Scientist: How does a nanobody grip a patch of hydrophobic side chains that is spread over several helices and mixed with charged residues? That is the problem posed by this site on the sulfhydryl light chain from oysters (Ostreidae).

The target sequence is: MSKVEETRKMWSEKFDSFDTSGNGELTVNELKAALVGMGANLTDQEIAAIFSDIDGDGSKAISKDEFIREMTKKNRQDAFKEFFNANDTDGSGALTADEIRKFAEMDSESSVEEILKQCDANSDGKITLEEFLKGIDG

The starting nanobody is: QLQLVESGGGLVQAGGSMRLSCAASRNSFILYAGWHRQAPGKQRELVAKIEGGRTDYADSVKGRFTISRDNTKNTVYLQMNSLKVEDTAVYYCAALLFVPGGLYWGQGTQVTVSS

Folding the sequences together gives this model.
Amino acid sequence: MSKVEETRKMWSEKFDSFDTSGNGELTVNELKAALVGMGANLTDQEIAAIFSDIDGDGSKAISKDEFIREMTKKNRQDAFKEFFNANDTDGSGALTADEIRKFAEMDSESSVEEILKQCDANSDGKITLEEFLKGIDG
Amino acid sequence: QLQLVESGGGLVQAGGSMRLSCAASRNSFILYAGWHRQAPGKQRELVAKIEGGRTDYADSVKGRFTISRDNTKNTVYLQMNSLKVEDTAVYYCAALLFVPGGLYWGQGTQVTVSS
Repeated sequence: MSKVEETRKMWSEKFDSFDTSGNGELTVNELKAALVGMGANLTDQEIAAIFSDIDGDGSKAISKDEFIREMTKKNRQDAFKEFFNANDTDGSGALTADEIRKFAEMDSESSVEEILKQCDANSDGKITLEEFLKGIDG
Repeated sequence: QLQLVESGGGLVQAGGSMRLSCAASRNSFILYAGWHRQAPGKQRELVAKIEGGRTDYADSVKGRFTISRDNTKNTVYLQMNSLKVEDTAVYYCAALLFVPGGLYWGQGTQVTVSS
């Protein structure tokens, strides 16, 4: 199991523990209760801001997928940086789309095709590290 | 950028004690924290972990090592007593942080136990 997949599993279990209603969604009150119960010293304003950042569609309910995607973002970016450094054999600072698709084969980023649609290839048809990371960041 | 910073490592005689510390470089909330170690020629292994007051230890260190957390300082400790030569390793702090979300690793601190 990759480091990213281990992190997904850890956040999946944490979401389930926060979702006391068991409906597969997390309200701001459930998030507050969970964090305060674990000893967090966060204000209501800070909790509301965190909730809003995760609740990408503004539905006022965080799905499990939204939660995991947001909580794994850094680990997914780090995994791609490691992949990029290992595969930028010509030192150009860019990879082809086909080279980047090998990253998806490593089960490190399931949204690779969606991200590639948004990337601007440079003059030789390659995608820079920065452009792809911007896609992970959303 | 947020980083985990280990401190407290070094050289100690067998039978001695040492305390390692791990702190986030800025304000954050730690959901899980753990200490891992990697001895020369071996795979990295989990030594101790803490989540919400629950602790768990590798069999090789039970009764000798204690993990604890200072909730006010966002700091995790590993108290190591009755140290043995086989405890010699690079010790890494790992933490699952909520804000910002992710699994973070420190760069490691060397612990060397001499006979």

Colleague: Every structure and outcome here is a computational prediction, and none comes from an assay. Numbering runs sequentially along each chain, without an antibody scheme.

In the starting model, the binder's F98 sits among target W11, F18, L31, L35, I50, F67 and M71. Other CDR3 residues reach target M10, K74 and N75. In CDR1, F29 and L31 flank target M38, and in CDR2, E51 forms a salt bridge with target K14.

Scientist: What does L to G at position 97, in CDR3, do?

Colleague: It ranks worse than the start. L97 only grazes target W11, yet the glycine variant cannot be placed reliably. Glycine may make the loop too flexible.

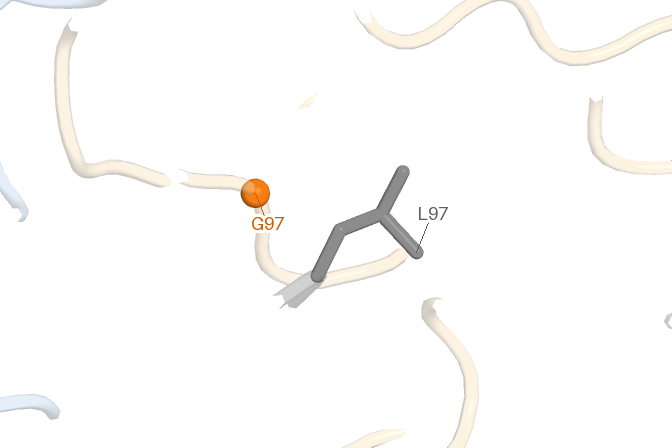
L to G at position 97, overlaid on the earlier pose; close-ups show old side chains in gray, new ones in orange and any target residues in blue. These views use one predicted model apiece and draw its polar contacts as dashes; only those that persist from model to model count as bonds in the text.

Scientist: And F to Y at position 98?

Colleague: Predicted binding is reduced, and no dependable pose emerges. The added hydroxyl is probably costly to bury in the hydrophobic pocket around target W11, L35 and I50.

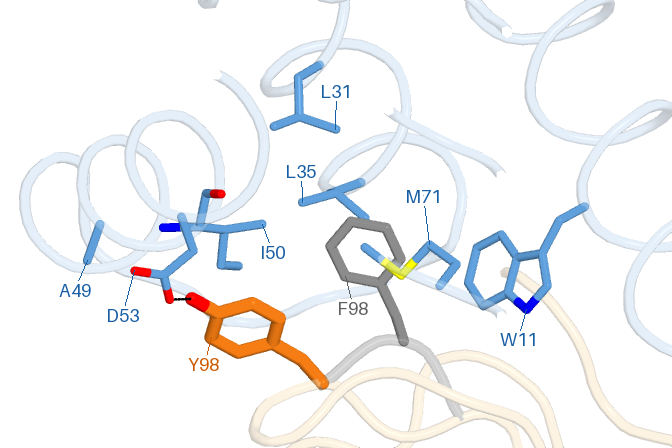
F to Y at position 98, with target W11, L35, I50 and M71.

Scientist: What about E to H at position 51, in CDR2?

Colleague: It underperforms in silico. Histidine lacks the negative charge that pairs with target K14, and the binder's placement becomes uncertain.

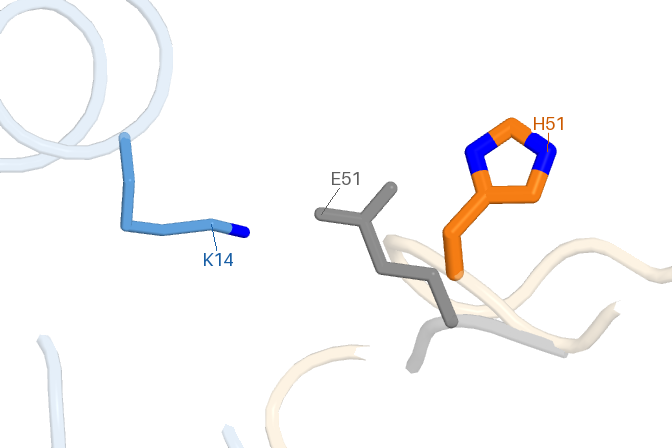
E to H at position 51, overlaid on the earlier pose, with target K14.

Scientist: And E to Y at position 51?

Colleague: Predicted binding is about unchanged, but the pose differs. Y51 lies against target E46, A49 and I50, which may offset the lost salt bridge. The start remains the running best.

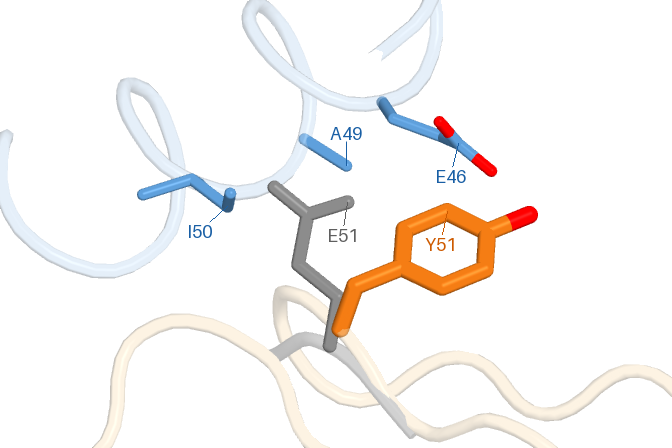
E to Y at position 51, with the old binder overlaid on the new pose beside target E46, A49 and I50.

Scientist: How does F to Q at position 29, in CDR1, fare?

Colleague: It probably ranks worse. F29 covers target L35, M38, G39 and A40, while the variant has no clear pose. A polar amide seems a poor replacement on that largely nonpolar surface.

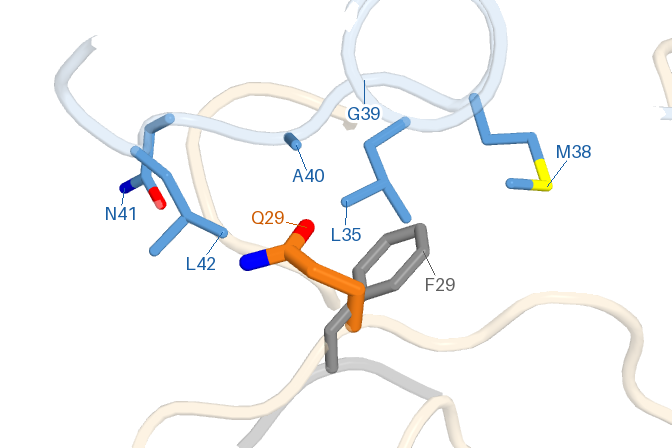
F to Q at position 29, with target L35, M38, G39 and A40.

Scientist: Suppose a round combines F to M at position 29, L to W at position 31 and G to I at position 102?

Colleague: Computed binding goes down, with no trustworthy pose. Besides replacing the F29 ring, this enlarges binder L31, beside target W11 and M38, and G102, whose backbone hydrogen-bonds to that of target M71. Crowding is plausible, but no single substitution can be blamed.

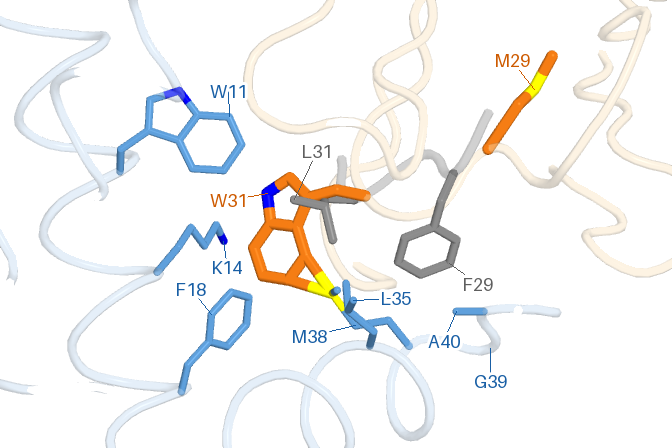
L to W at position 31 and F to M at position 29, with target W11, F18, L35 and M38.

Scientist: What about R to S at position 54, F to L at position 98 and V to R at position 99?

Colleague: Together they rank better, and all are carried forward. L98 keeps target W11, L35 and I50 but gives up the ring's other contacts. R99 rests on target I50 as valine does, position 54 in CDR2 has no lasting contact either way, and binder Y32 now meets target M10. This round cannot apportion the credit.

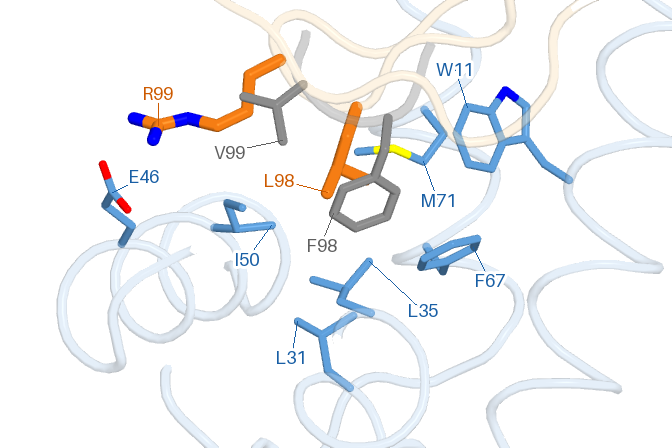
F to L at position 98 and V to R at position 99, with target W11, L35, E46 and I50.

Scientist: What follows from G to I at position 101, in CDR3?

Colleague: It is predicted to be deleterious. G101 just brushes target M71 and K74, and with isoleucine the pose is unresolved. The loop may need glycine's small size or backbone freedom.

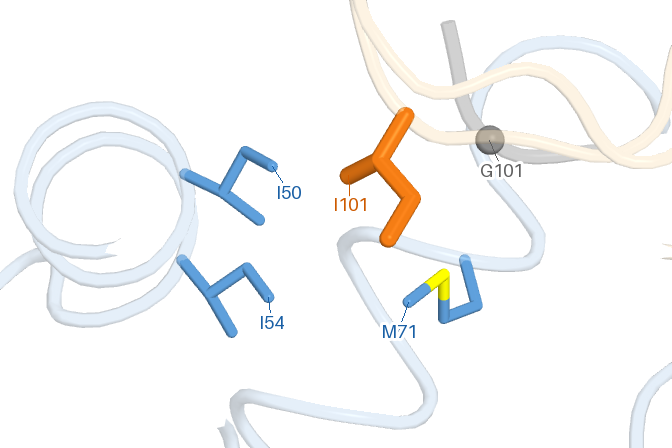
G to I at position 101, with target I50, I54 and M71.

Scientist: And L to I at position 97?

Colleague: Predicted binding is improved, making this the running best. Either residue only skims target W11, but binder L31 gains contact with target F18. The effect may be indirect, with the beta-branched side chain shaping the loop.

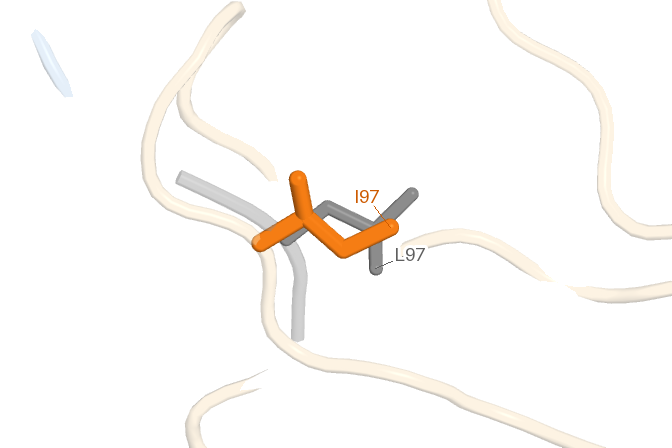
L to I at position 97, with no target residue near enough to draw.

Scientist: What does L to F at position 98 do now?

Colleague: It ranks far worse. Leucine nestles against target W11 and L35, whereas restoring the ring leaves no convincing pose. This isolates position 98 and suggests that leucine fits the pocket better, at least in this background.

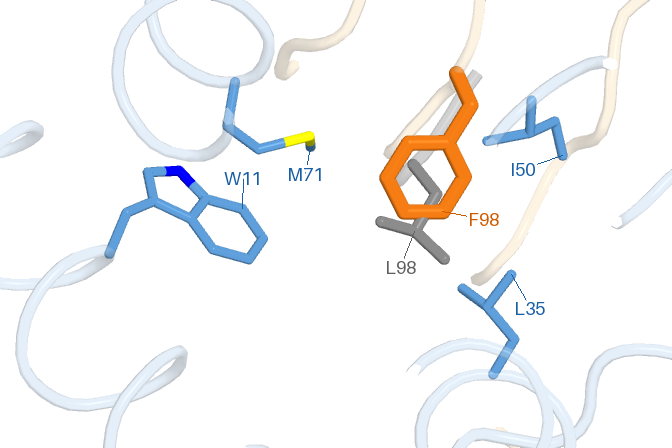
L to F at position 98, with target W11, L35, I50 and M71.

Scientist: How about L to Y at position 103, further along CDR3?

Colleague: Computed binding goes up, and the substitution is kept. Tyrosine preserves the contact with target M10 and the backbone hydrogen bond to N75, and also reaches T7. Its longer, flat side chain probably covers more of that helix.

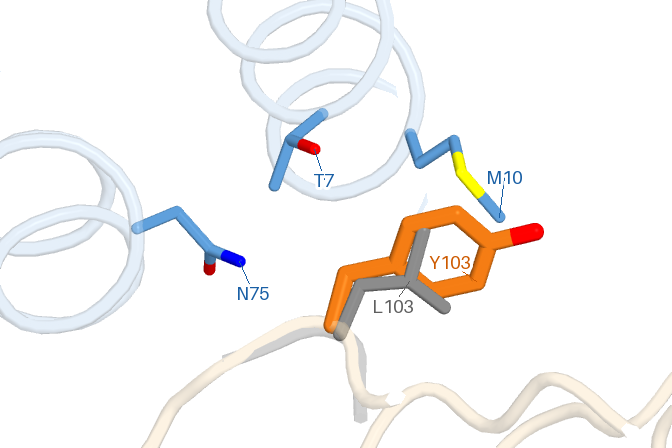
L to Y at position 103, with target T7, M10 and N75.

Scientist: And E to D at position 51?

Colleague: It outperforms the running best in silico and replaces it. Aspartate keeps the salt bridge with target K14, though it loses glutamate's packing against that lysine. The contacts alone do not explain the gain, but a shorter side chain may lose less freedom on pairing.

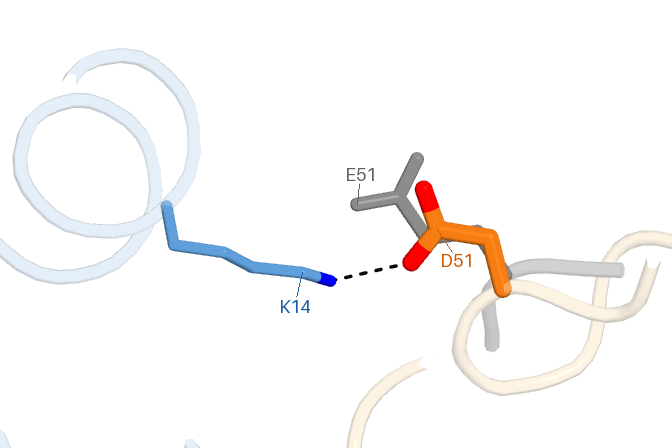
E to D at position 51, with target K14.

Scientist: What happens with R to I at position 99?

Colleague: It is predicted to be neutral, so arginine stays. By now R99 both leans on target I50 and forms a salt bridge with D53, while isoleucine keeps only I50. Either the charge pair adds little or hydrophobic contact compensates.

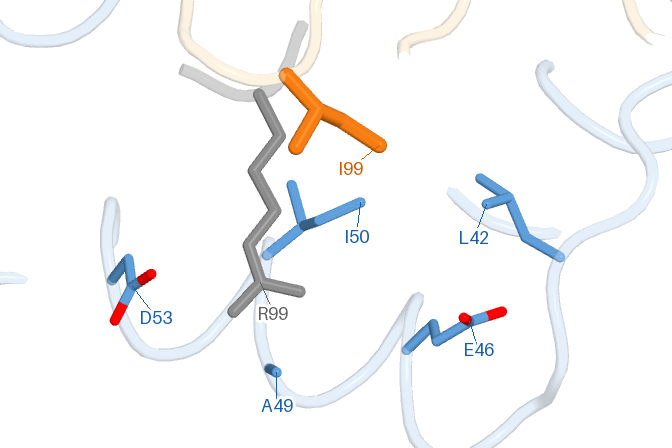
R to I at position 99, with target E46, I50 and D53.

Scientist: And L to W at position 98?

Colleague: Predicted binding is greatly reduced. Tryptophan retains leucine's partners and adds target F18, L31, F67 and M71. However, binder F29 loses target L35, and binder L31 loses target F18. The bulky ring seems to fill the pocket at CDR1's expense, so more contacts at one position need not make a better interface.

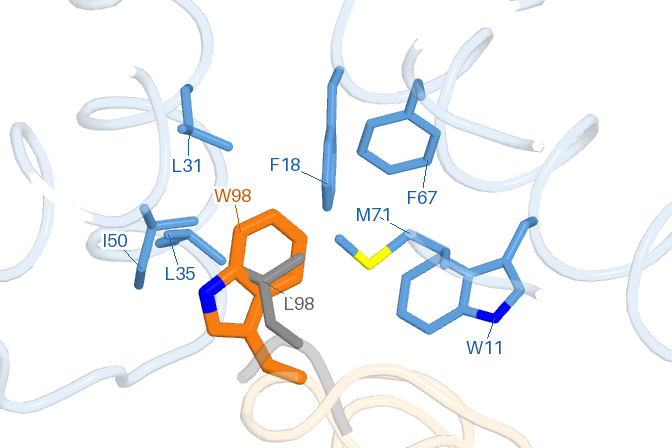
L to W at position 98, with target W11, F18, L35, I50 and F67.

Scientist: What of Y to F at position 104, in CDR3?

Colleague: It ranks about the same, and tyrosine stays. Both rings lie against target K74, suggesting that the hydroxyl contributes little.

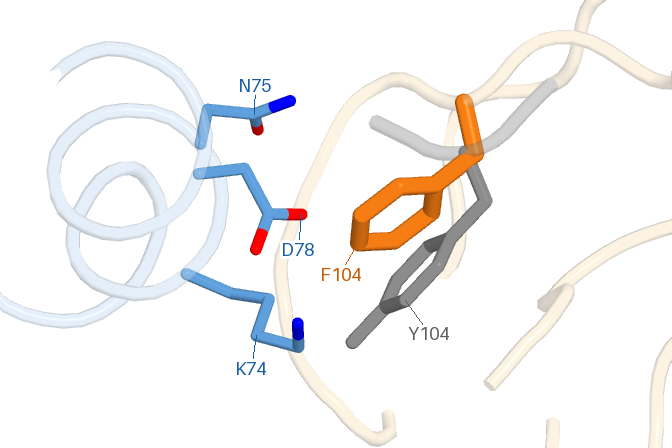
Y to F at position 104, with target K74, N75 and D78.

Scientist: How does G to R at position 52, in CDR2, fare?

Colleague: Computed binding goes down. Arginine presses against target M38, which glycine hardly reaches, and the hydrogen bond to the M38 backbone passes from binder framework residue R69 to N71. The added bulk may shift this edge of the interface unfavorably.

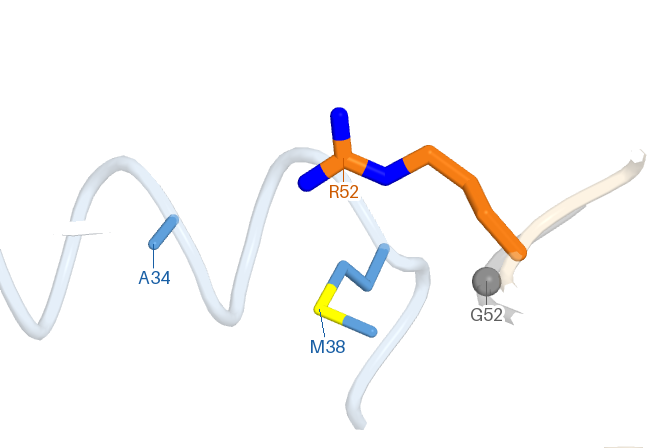
G to R at position 52, with target A34 and M38.

Scientist: And a round with G to D at position 52, R to H at position 99 and Y to T at position 103?

Colleague: The combination ranks worse. D52 takes over the salt bridge to target K14 from D51. H99 keeps target I50 and meets D53 through packing and a hydrogen bond in place of a salt bridge. T103 makes backbone hydrogen bonds to target K74 and N75 but no longer covers T7 and M10.

Elsewhere, binder L31 loses target F18, and binder N71 replaces R69 at the target M38 backbone while also touching G39. Lost hydrophobic coverage may matter, but the substitutions cannot be judged separately.

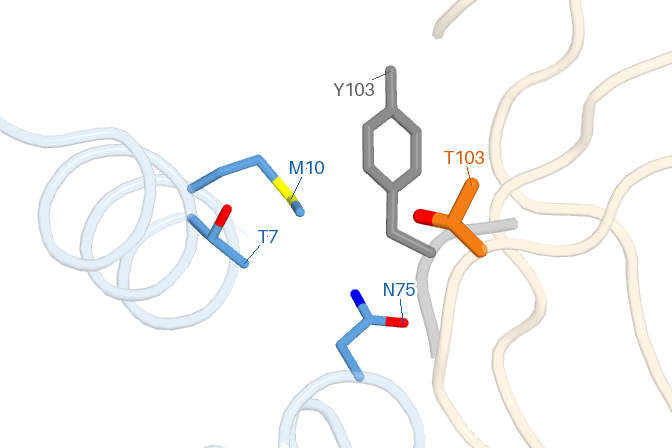
Y to T at position 103, with target T7, M10 and N75.

Scientist: Which design is best overall?

Colleague: The one carrying D51, S54, I97, L98, R99 and Y103. It ranks far better than the start, and its predicted interface is moderately confident.

Its sequence is: QLQLVESGGGLVQAGGSMRLSCAASRNSFILYAGWHRQAPGKQRELVAKIDGGSTDYADSVKGRFTISRDNTKNTVYLQMNSLKVEDTAVYYCAALILRPGGYYWGQGTQVTVSS

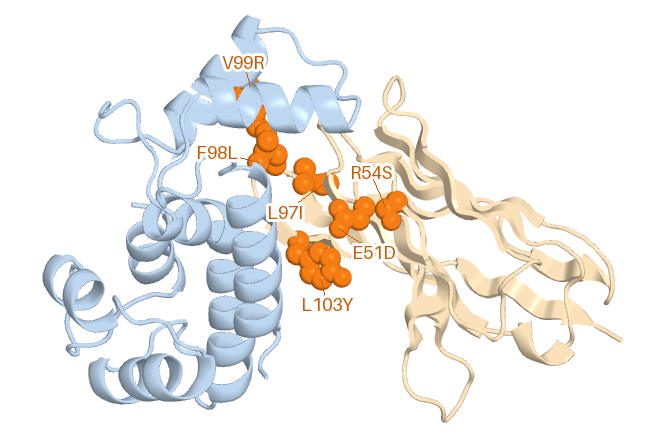
The final complex, with the target in pale blue, the binder in pale orange and side chains that differ from the start as orange spheres.

Scientist: So what does this target want from a binder?

Colleague: The predictions favor hydrophobic side chains of the right size. In CDR3, that means leucine at 98 against target W11, L35 and I50, isoleucine at 97, and tyrosine at 103 over target T7 and M10. Position 99 accepts arginine or isoleucine, and 104 accepts tyrosine or phenylalanine.

Binder F29, L31, Y32 and L96 extend the nonpolar surface, while a short acidic residue at 51 pairs with target K14. Hydrogen bonds involving backbone atoms link binder R69, N71, G102 and Y103 to target M38, G39, M71 and N75, respectively.

The predictions argue against aromatic rings at 98, glycine at 97, histidine at 51, bulky replacements for the glycines at 52 and 101, and probably a polar side chain at 29.